Antibody mutants against a myrtle rust protein

The target is a DUF4939 domain-containing protein, possibly a single domain of it, from the myrtle rust fungus Austropuccinia psidii MF-1.

Target sequence: MGQLAQAVSSRDNSRAPECKNPSMKAPDSFDGTQAHKLRGFIQSCQLIFYNNPETFFSDRKKVLYSTSFLTGRSEKWIEPYLSNISNEDLSYPLNNWKLFETQSFTLFVNPNEVRKAG

Its site combines helices and loops, with exposed backbone, hydrophobic side chains and charges of both signs. The binder is an antibody Fv, numbered sequentially along each chain.

Starting design: VH: EVQLVESGGGLVQPGGSLRLSCAASGFTLNDDEIHWVRQAPGKGLEWVARIDLENGSTRYADSVKGRFTISADTSKNTAYLQMNSLRAEDTAVYYCSRQSFPNPGGLGVWGQGTLVTVSS VL: DIQMTQSPSSLSASVGDRVTITCRASQDFYGLVAWYQQKPGKAPKLLIYSNRRLQSGVPSRFSGSRSGTDFTLTISSLQPEDFATYYCQQGDEPPTTFGQGTKVEIK

Predicted structure:
Amino acid sequence: MGQLAQAVSSRDNSRAPECKNPSMKAPDSFDGTQAHKLRGFIQSCQLIFYNNPETFFSDRKKVLYSTSFLTGRSEKWIEPYLSNISNEDLSYPLNNWKLFETQSFTLFVNPNEVRKAG
Amino acid sequence: EVQLVESGGGLVQPGGSLRLSCAASGFTLNDDEIHWVRQAPGKGLEWVARIDLENGSTRYADSVKGRFTISADTSKNTAYLQMNSLRAEDTAVYYCSRQSFPNPGGLGVWGQGTLVTVSS
Amino acid sequence: DIQMTQSPSSLSASVGDRVTITCRASQDFYGLVAWYQQKPGKAPKLLIYSNRRLQSGVPSRFSGSRSGTDFTLTISSLQPEDFATYYCQQGDEPPTTFGQGTKVEIK
Repeated sequence: MGQLAQAVSSRDNSRAPECKNPSMKAPDSFDGTQAHKLRGFIQSCQLIFYNNPETFFSDRKKVLYSTSFLTGRSEKWIEPYLSNISNEDLSYPLNNWKLFETQSFTLFVNPNEVRKAG
Repeated sequence: EVQLVESGGGLVQPGGSLRLSCAASGFTLNDDEIHWVRQAPGKGLEWVARIDLENGSTRYADSVKGRFTISADTSKNTAYLQMNSLRAEDTAVYYCSRQSFPNPGGLGVWGQGTLVTVSS
Repeated sequence: DIQMTQSPSSLSASVGDRVTITCRASQDFYGLVAWYQQKPGKAPKLLIYSNRRLQSGVPSRFSGSRSGTDFTLTISSLQPEDFATYYCQQGDEPPTTFGQGTKVEIK
């Protein structure tokens, strides 16, 4: 451990950033009309969060980023929540990734589940 | 009512130092990002540095790394840019700005700027 | 680093014209873009954040869009107060970068 740490520490840390990884692509937009694309959209967002934890350190940042790629029907769903963006309640979908994810699947893959839960 | 006010600009010789202040009023510096952006005379905007007040993380443009330090003193509601080893190409108007709720991803509040001139 | 290349660098237009300004990212990236207006002797003013979201108090004639690595600011009907310099900014991947600016002048 110490020899490995010394070998690593002897390298110029200022040069490590020069071997930068390429930036990840943005997610494709999701318009809410093709249910089969929702999982891929969510997974693309999650991969971006996983690879950029310094940017996506809170659920609010994750959700607000993802909503930037919602269009059409899905944008109409999220618009009322964005109009009350100052709501800081952890049970509010903009502040809770799991709620955002769960509601999106309910609305665009299984709409009858919303009616059963309500 | 929400304001940022820069101060501390002036004339300085190459190799000199200055500390810029960015005083906030109408809100508390506690969990947003504060950015410094500069504009050389007749030129475009150039991002300089940011501090994330929630977690203390700092980032710098390559042109200023090792010479400039961004910091904040929440008890004084003020952010700072310490500028050392100044060069002629650092001559610019320096703006502080805030990424503020509800505008994630954008700099919604800007100060009026303070002029820094680096000249012999 | 992600470079943002604005086009055109300047344009002349008349009141009522539709104006389009484009920023192109140097490569695909996950980030979002903001747009700013700046008048001489003044600080920049945020117009659009998160690619297409309108800042509070900004007229609806301003709009933003994204297509791949191309980001667009549109002014649907230019007004006298819109003669200014416009900048794009990507803010999600440090270092944050601005486009070089587009000056919109009266014809």

Nothing here is measured: every structure and effect is a prediction. Each mutant is made from, and compared with, the working design, meaning the best so far.

Q: Heavy-chain Phe101 packs against target Arg60, Ile85 and Ser86. Light-chain Tyr30 lies against target Ile48, Asn52, Phe56 and Tyr65 and hydrogen-bonds to Met24, Thr55 and Tyr65. What happens with heavy-chain F101V plus light-chain Y30V?

A: The mutant ranks far worse, and no reliable pose emerges. Shrinking both aromatics at once may remove too much contact surface, but neither mutation can be singled out.

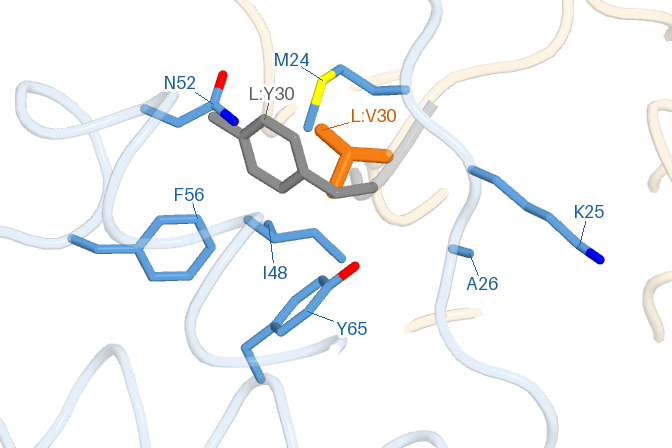
Light-chain Y30V near target Met24, Ile48, Phe56 and Tyr65, with the old side chain gray, the new one orange and target residues blue. Each close-up shows one of several predicted models, with close polar atoms joined by dashes; a bond that most other predictions lack is treated as absent in the text.

Q: Heavy-chain Pro102, in CDR-H3, rests on target Ile85. How does P102V fare?

A: Predicted binding is improved, and this becomes the working design. Valine keeps the Ile85 contact, while light-chain Arg53 leaves target Leu82. The contacts do not explain the gain; perhaps the loop settles better without proline's constraint.

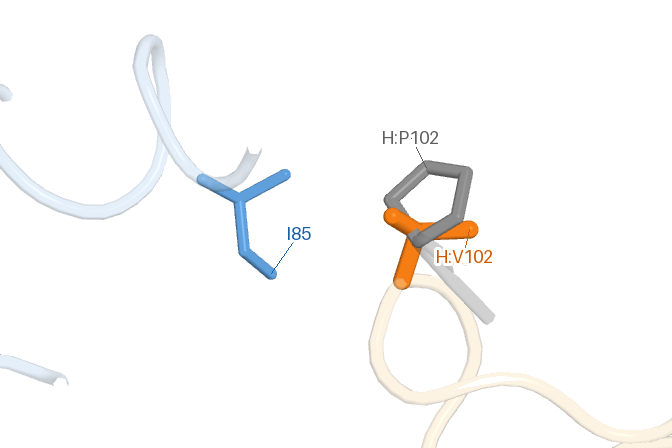
Heavy-chain P102V beside target Ile85.

Q: Light-chain Glu93, in CDR-L3, touches and hydrogen-bonds to target Ser23. What does E93L do?

A: Computed binding goes down. The pose shifts and leucine finds no lasting partner, although light-chain Tyr30 gains a hydrogen bond to target Asn52. In this setting, a polar contact seems to be given up for little return.

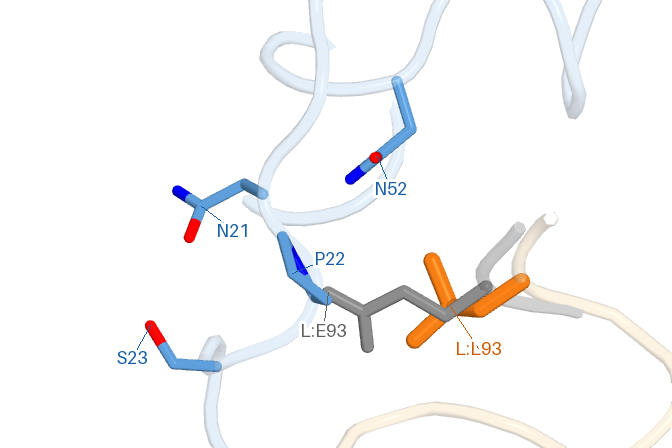
Light-chain E93L with target Asn21, Pro22, Ser23 and Asn52.

Q: Light-chain Asp92 only grazes target Thr55 and Tyr65. What about D92L?

A: Predicted binding is essentially unchanged, so the mutation is set aside. Leucine packs against both residues and light-chain Asp28 bonds to the backbone of target Ala26, but light-chain Tyr30 stops packing on Tyr65. The gains and loss may cancel.

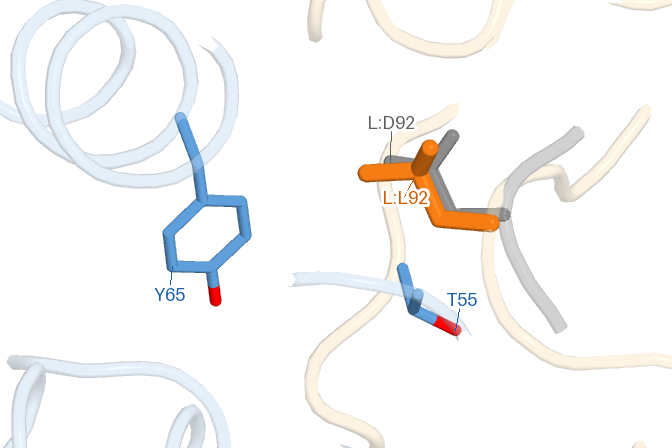
Light-chain D92L beside target Thr55 and Tyr65.

Q: Heavy-chain Asn103 has no stable target contact, while light-chain Tyr30 lies among target Met24, Ile48, Asn52, Phe56 and Tyr65. What follows from heavy-chain N103V with light-chain Y30D?

A: The calculation strongly disfavors the pair and cannot place the antibody with confidence. Burying a charge in this largely hydrophobic patch is probably costly, though the heavy-chain mutation could also disturb CDR-H3.

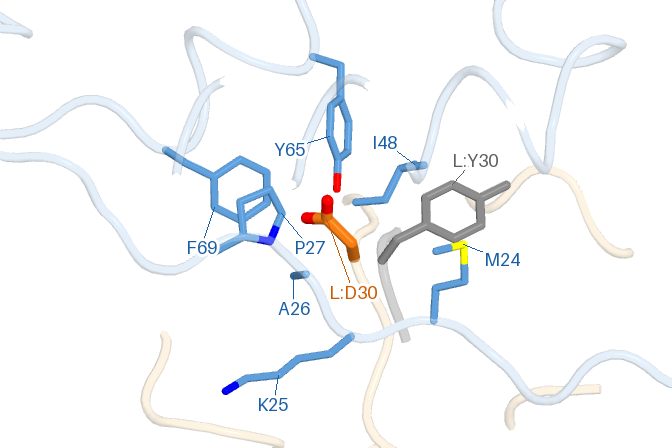
Light-chain Y30D, overlaid on the earlier pose, near target Met24, Ile48, Tyr65 and Phe69.

Q: Heavy-chain Asp52 touches target Phe57, and light-chain Phe29 forms a backbone-to-backbone hydrogen bond with target Ala26. How do heavy-chain D52F and light-chain F29Y fare together?

A: They rank far worse, with no dependable pose. Either the new ring in CDR-H2 or the added hydroxyl in CDR-L1 might crowd its surroundings; the cause is unresolved.

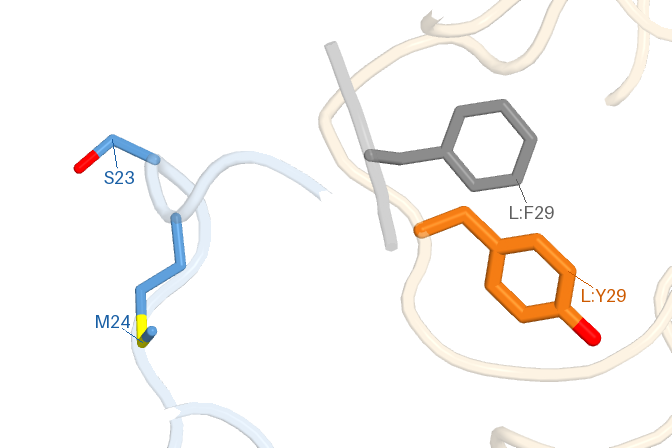
Light-chain F29Y near target Ser23 and Met24.

Q: Light-chain Ser50 hydrogen-bonds to target Ser68. Light-chain Arg53 bonds to the backbone of target Thr67 and forms a salt bridge with Glu75. What is the effect of S50K with R53S?

A: Computed binding drops steeply, and the docking becomes uncertain. Lysine may be too long for the serine's place, and serine too short to reach the arginine's partners.

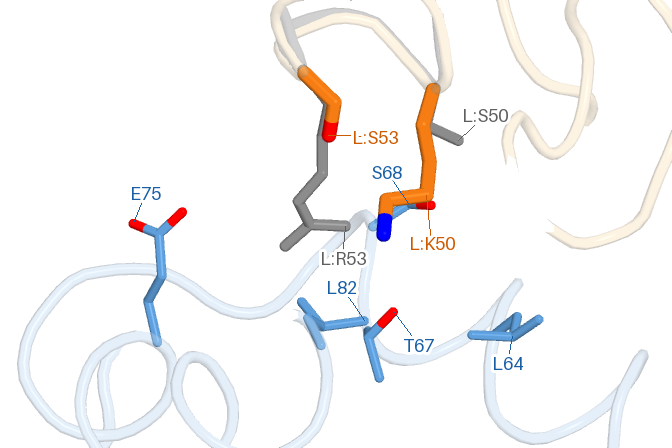
Light-chain S50K and R53S, overlaid on the earlier pose, near target Thr67, Ser68 and Glu75.

Q: In the working design, heavy-chain Phe101 leans on target Arg60. What does F101I do?

A: It is predicted to strengthen binding and is carried forward. Isoleucine packs against target Lys61 as well as Arg60. Its branched shape plausibly fits the hydrocarbon stems of these charged residues better than a flat ring does.

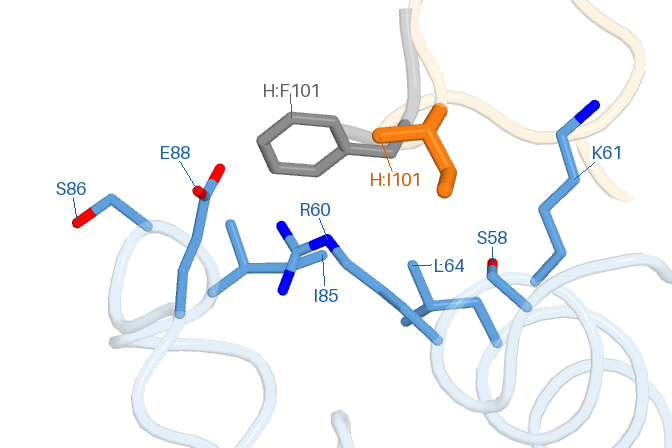
Heavy-chain F101I with target Arg60, Lys61, Leu64 and Ile85.

Q: Heavy-chain Ile101 now lies on target Arg60 and Lys61, and light-chain Leu32 on target Tyr65, Ser68 and Phe69. What comes of heavy-chain I101P plus light-chain L32Q?

A: Predicted binding is reduced. The pose shifts, and proline trades Lys61 for target Ile85. Glutamine keeps Phe69 but loses Tyr65, and it bonds to Ser68 while light-chain Ser50 stops doing so. Light-chain Gln27 also reaches target Ser23. The new polar contacts may not repay the lost packing, though the blame cannot be divided.

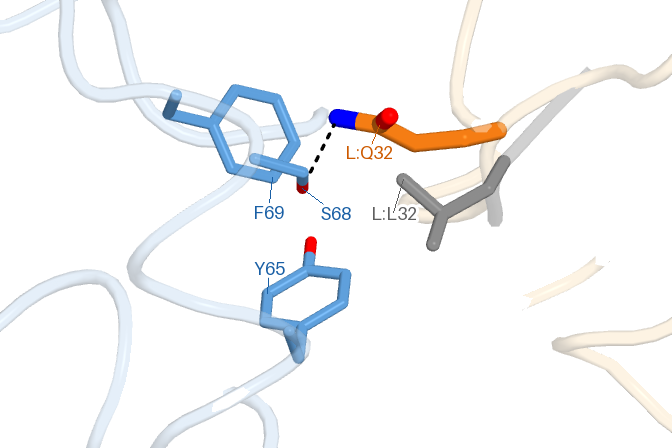
Light-chain L32Q beside target Tyr65, Ser68 and Phe69.

Q: Heavy-chain Ser100 makes no consistent target contact, and light-chain Asp92 just brushes target Tyr65. How does heavy-chain S100L with light-chain D92L compare?

A: The mutant ranks better, and both mutations enter the working design. Light-chain Leu92 packs on target Thr55 and Tyr65, and heavy-chain Arg50 gains a salt bridge to target Glu54. Heavy-chain Leu100 still has no regular partner. Since D92L alone was neutral earlier, S100L may help indirectly by shaping CDR-H3, but the background has also changed.

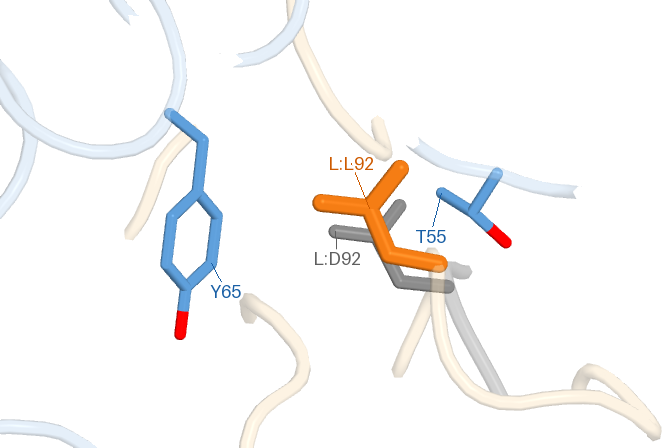
Light-chain D92L with target Thr55 and Tyr65.

Q: Heavy-chain Ile101 contacts target Arg60 and Lys61. Light-chain Tyr30 packs on target Met24, Ile48, Asn52 and Phe56. What happens with heavy-chain I101L and light-chain Y30S?

A: The pair is disfavored by the calculation. Leucine holds only Lys61. Serine retains Met24, Ile48 and the backbone-mediated hydrogen bonds, but gives up Asn52 and Phe56. Light-chain Arg53 gains a salt bridge to target Glu75 while loosening its hold on Thr67. Thinner packing at both mutated positions is a plausible cause.

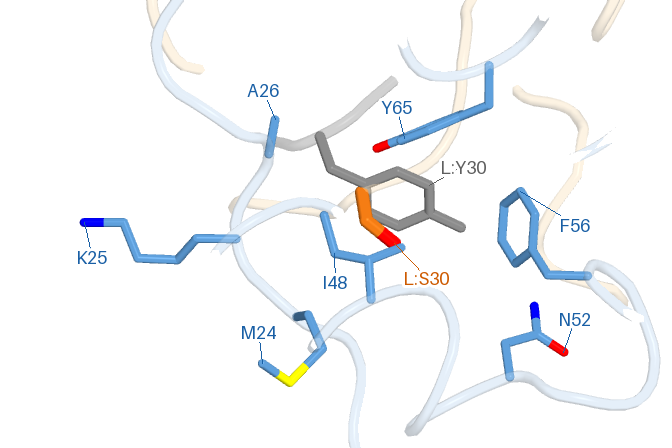
Light-chain Y30S among target Met24, Ile48, Asn52, Phe56 and Tyr65.

Q: Heavy-chain Ile101 still sits on target Arg60 and Lys61, and light-chain Glu93 bonds to target Ser23. What about heavy-chain I101L with light-chain E93L?

A: Predicted binding is greatly reduced. Heavy-chain Leu101 again misses Arg60, while light-chain Leu93 reaches target Asn52 and Thr55 in a shifted pose. Salt bridges to target Glu54 and Lys20 disappear, as does light-chain Phe29's backbone bond to target Ala26. These losses probably outweigh the new contacts, including light-chain Arg53's salt bridge to target Glu75.

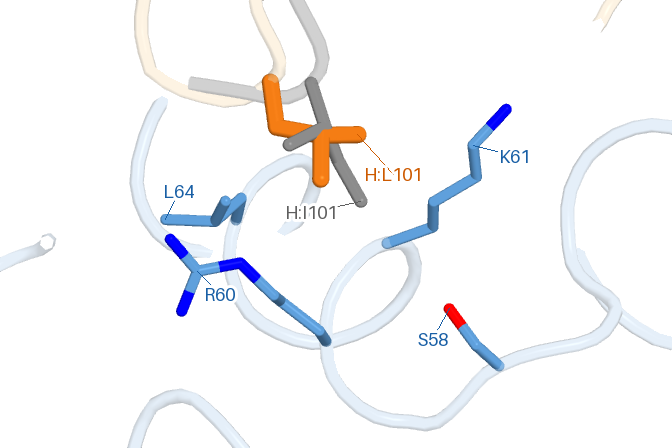
Heavy-chain I101L with target Ser58, Arg60, Lys61 and Leu64.

Q: Light-chain Arg52 hydrogen-bonds to the backbone of target Leu70 and pairs with Glu75. What does R52K change?

A: The ranking stays about the same, and arginine is retained. Lysine makes both interactions, although light-chain Arg53 no longer packs on target Thr67. Either long, positive side chain appears to serve.

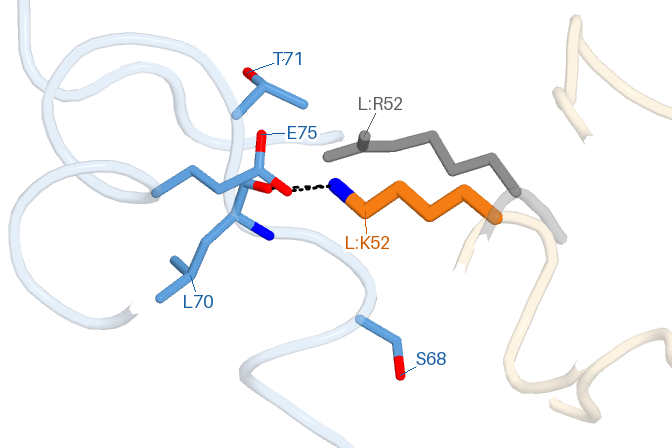
Light-chain R52K near target Ser68, Leu70, Thr71 and Glu75.

Q: Light-chain Tyr30 covers target Met24, Ile48, Asn52 and Phe56, and light-chain Glu93 bonds to target Ser23. What results from combining Y30S and E93L?

A: Computed binding goes up, and both mutations are kept. Light-chain Ser30 preserves the hydrogen bonds to Met24 and Tyr65 of the target and still touches Ile48. Light-chain Leu93 now packs on target Asn52, Thr55 and Phe56. Heavy-chain Arg59 gains packing on target Glu54, while light-chain Asp1 loses its salt bridge to target Lys20.

Each mutation has appeared in a mutant that ranked worse, so they seem to depend on each other: removing the tyrosine ring probably frees the surface that leucine then covers.

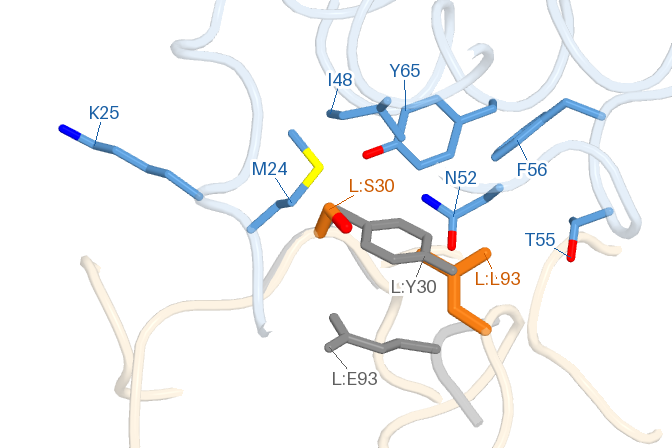
Light-chain Y30S and E93L with target Met24, Ile48, Asn52, Thr55 and Phe56.

Q: Light-chain Arg52 engages the target's Leu70 backbone and Glu75, and light-chain Arg53 hydrogen-bonds to target Thr67. How does R52G with R53G fare?

A: This is predicted to weaken binding sharply. Neither glycine holds a contact, and the pose moves. The arginines likely anchor this edge of the interface together, and glycines may also loosen CDR-L2.

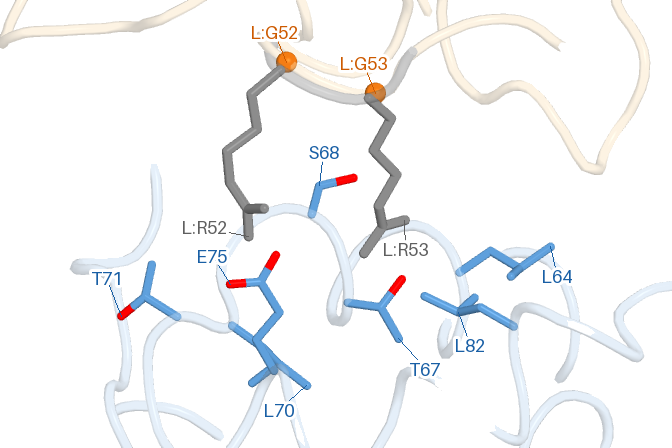
Light-chain R52G and R53G near target Thr67, Leu70 and Glu75.

Q: Light-chain Ser30 touches target Ile48, bonds backbone-to-backbone with Met24 and uses its backbone to bond to Tyr65. What does S30V do?

A: Predicted binding hardly changes, so serine stays. Valine packs on target Met24, Lys25 and Ile48 and keeps the Tyr65 bond, but loses the one to Met24. Extra packing may offset that loss. Valine's presence in the first mutant therefore does not show that it is unsuitable in every setting.

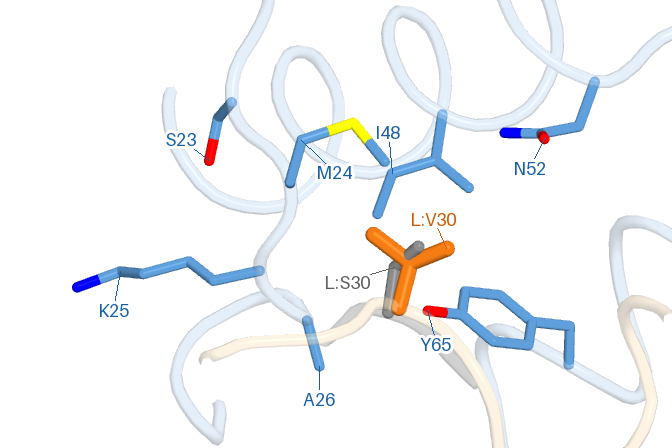
Light-chain S30V among target Met24, Lys25, Ile48 and Tyr65.

The best design carries heavy-chain S100L, F101I and P102V with light-chain Y30S, D92L and E93L. It ranks far better than the start, and its interface is predicted with confidence.

Final design: VH: EVQLVESGGGLVQPGGSLRLSCAASGFTLNDDEIHWVRQAPGKGLEWVARIDLENGSTRYADSVKGRFTISADTSKNTAYLQMNSLRAEDTAVYYCSRQLIVNPGGLGVWGQGTLVTVSS VL: DIQMTQSPSSLSASVGDRVTITCRASQDFSGLVAWYQQKPGKAPKLLIYSNRRLQSGVPSRFSGSRSGTDFTLTISSLQPEDFATYYCQQGLLPPTTFGQGTKVEIK

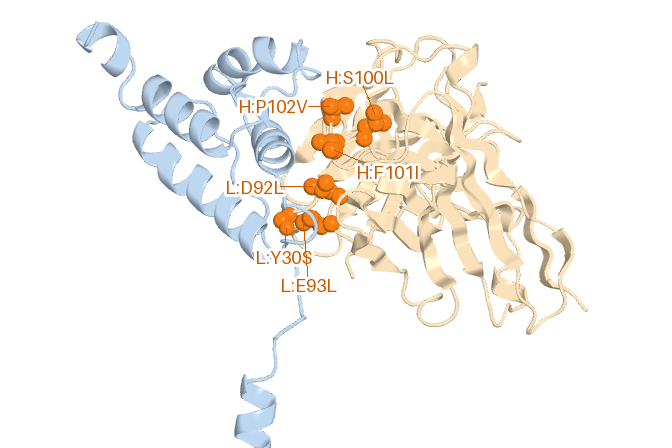
The final complex, with the target pale blue, the binder pale orange and side chains that differ from the start as orange spheres.

The predictions favor hydrophobic contacts bordered by polar anchors. In CDR-H3, they favor heavy-chain Ile101 against target Arg60 and Lys61 and heavy-chain Val102 against target Ile85, with heavy-chain Pro104 on target Leu64 and heavy-chain Leu100 as possible indirect support. In CDR-H2, heavy-chain Arg50 and Arg59 pair with target Glu54, and heavy-chain Asp52 with target Lys61.

Light-chain leucines at 32, 92 and 93 cover the patch formed by target Asn52, Thr55, Phe56, Tyr65 and Phe69. Light-chain Leu93 is favored only alongside a small residue at light-chain 30, where serine and valine rank alike, while the CDR-L1 backbone bonds to target Met24 and Ala26. CDR-L2 suits a small hydrogen-bonding residue at light-chain 50 for target Ser68, arginine or lysine at 52 for target Glu75, and arginine at 53 for target Thr67.

The calculation argues against stripping the CDR-L2 arginines or introducing light-chain Leu93 while Tyr30 remains. Aspartate at light-chain 30, glutamine at light-chain 32, phenylalanine at heavy-chain 52, and valine, proline or leucine at heavy-chain 101 also call for caution, though each appears only in disfavored pairs and is never tested alone.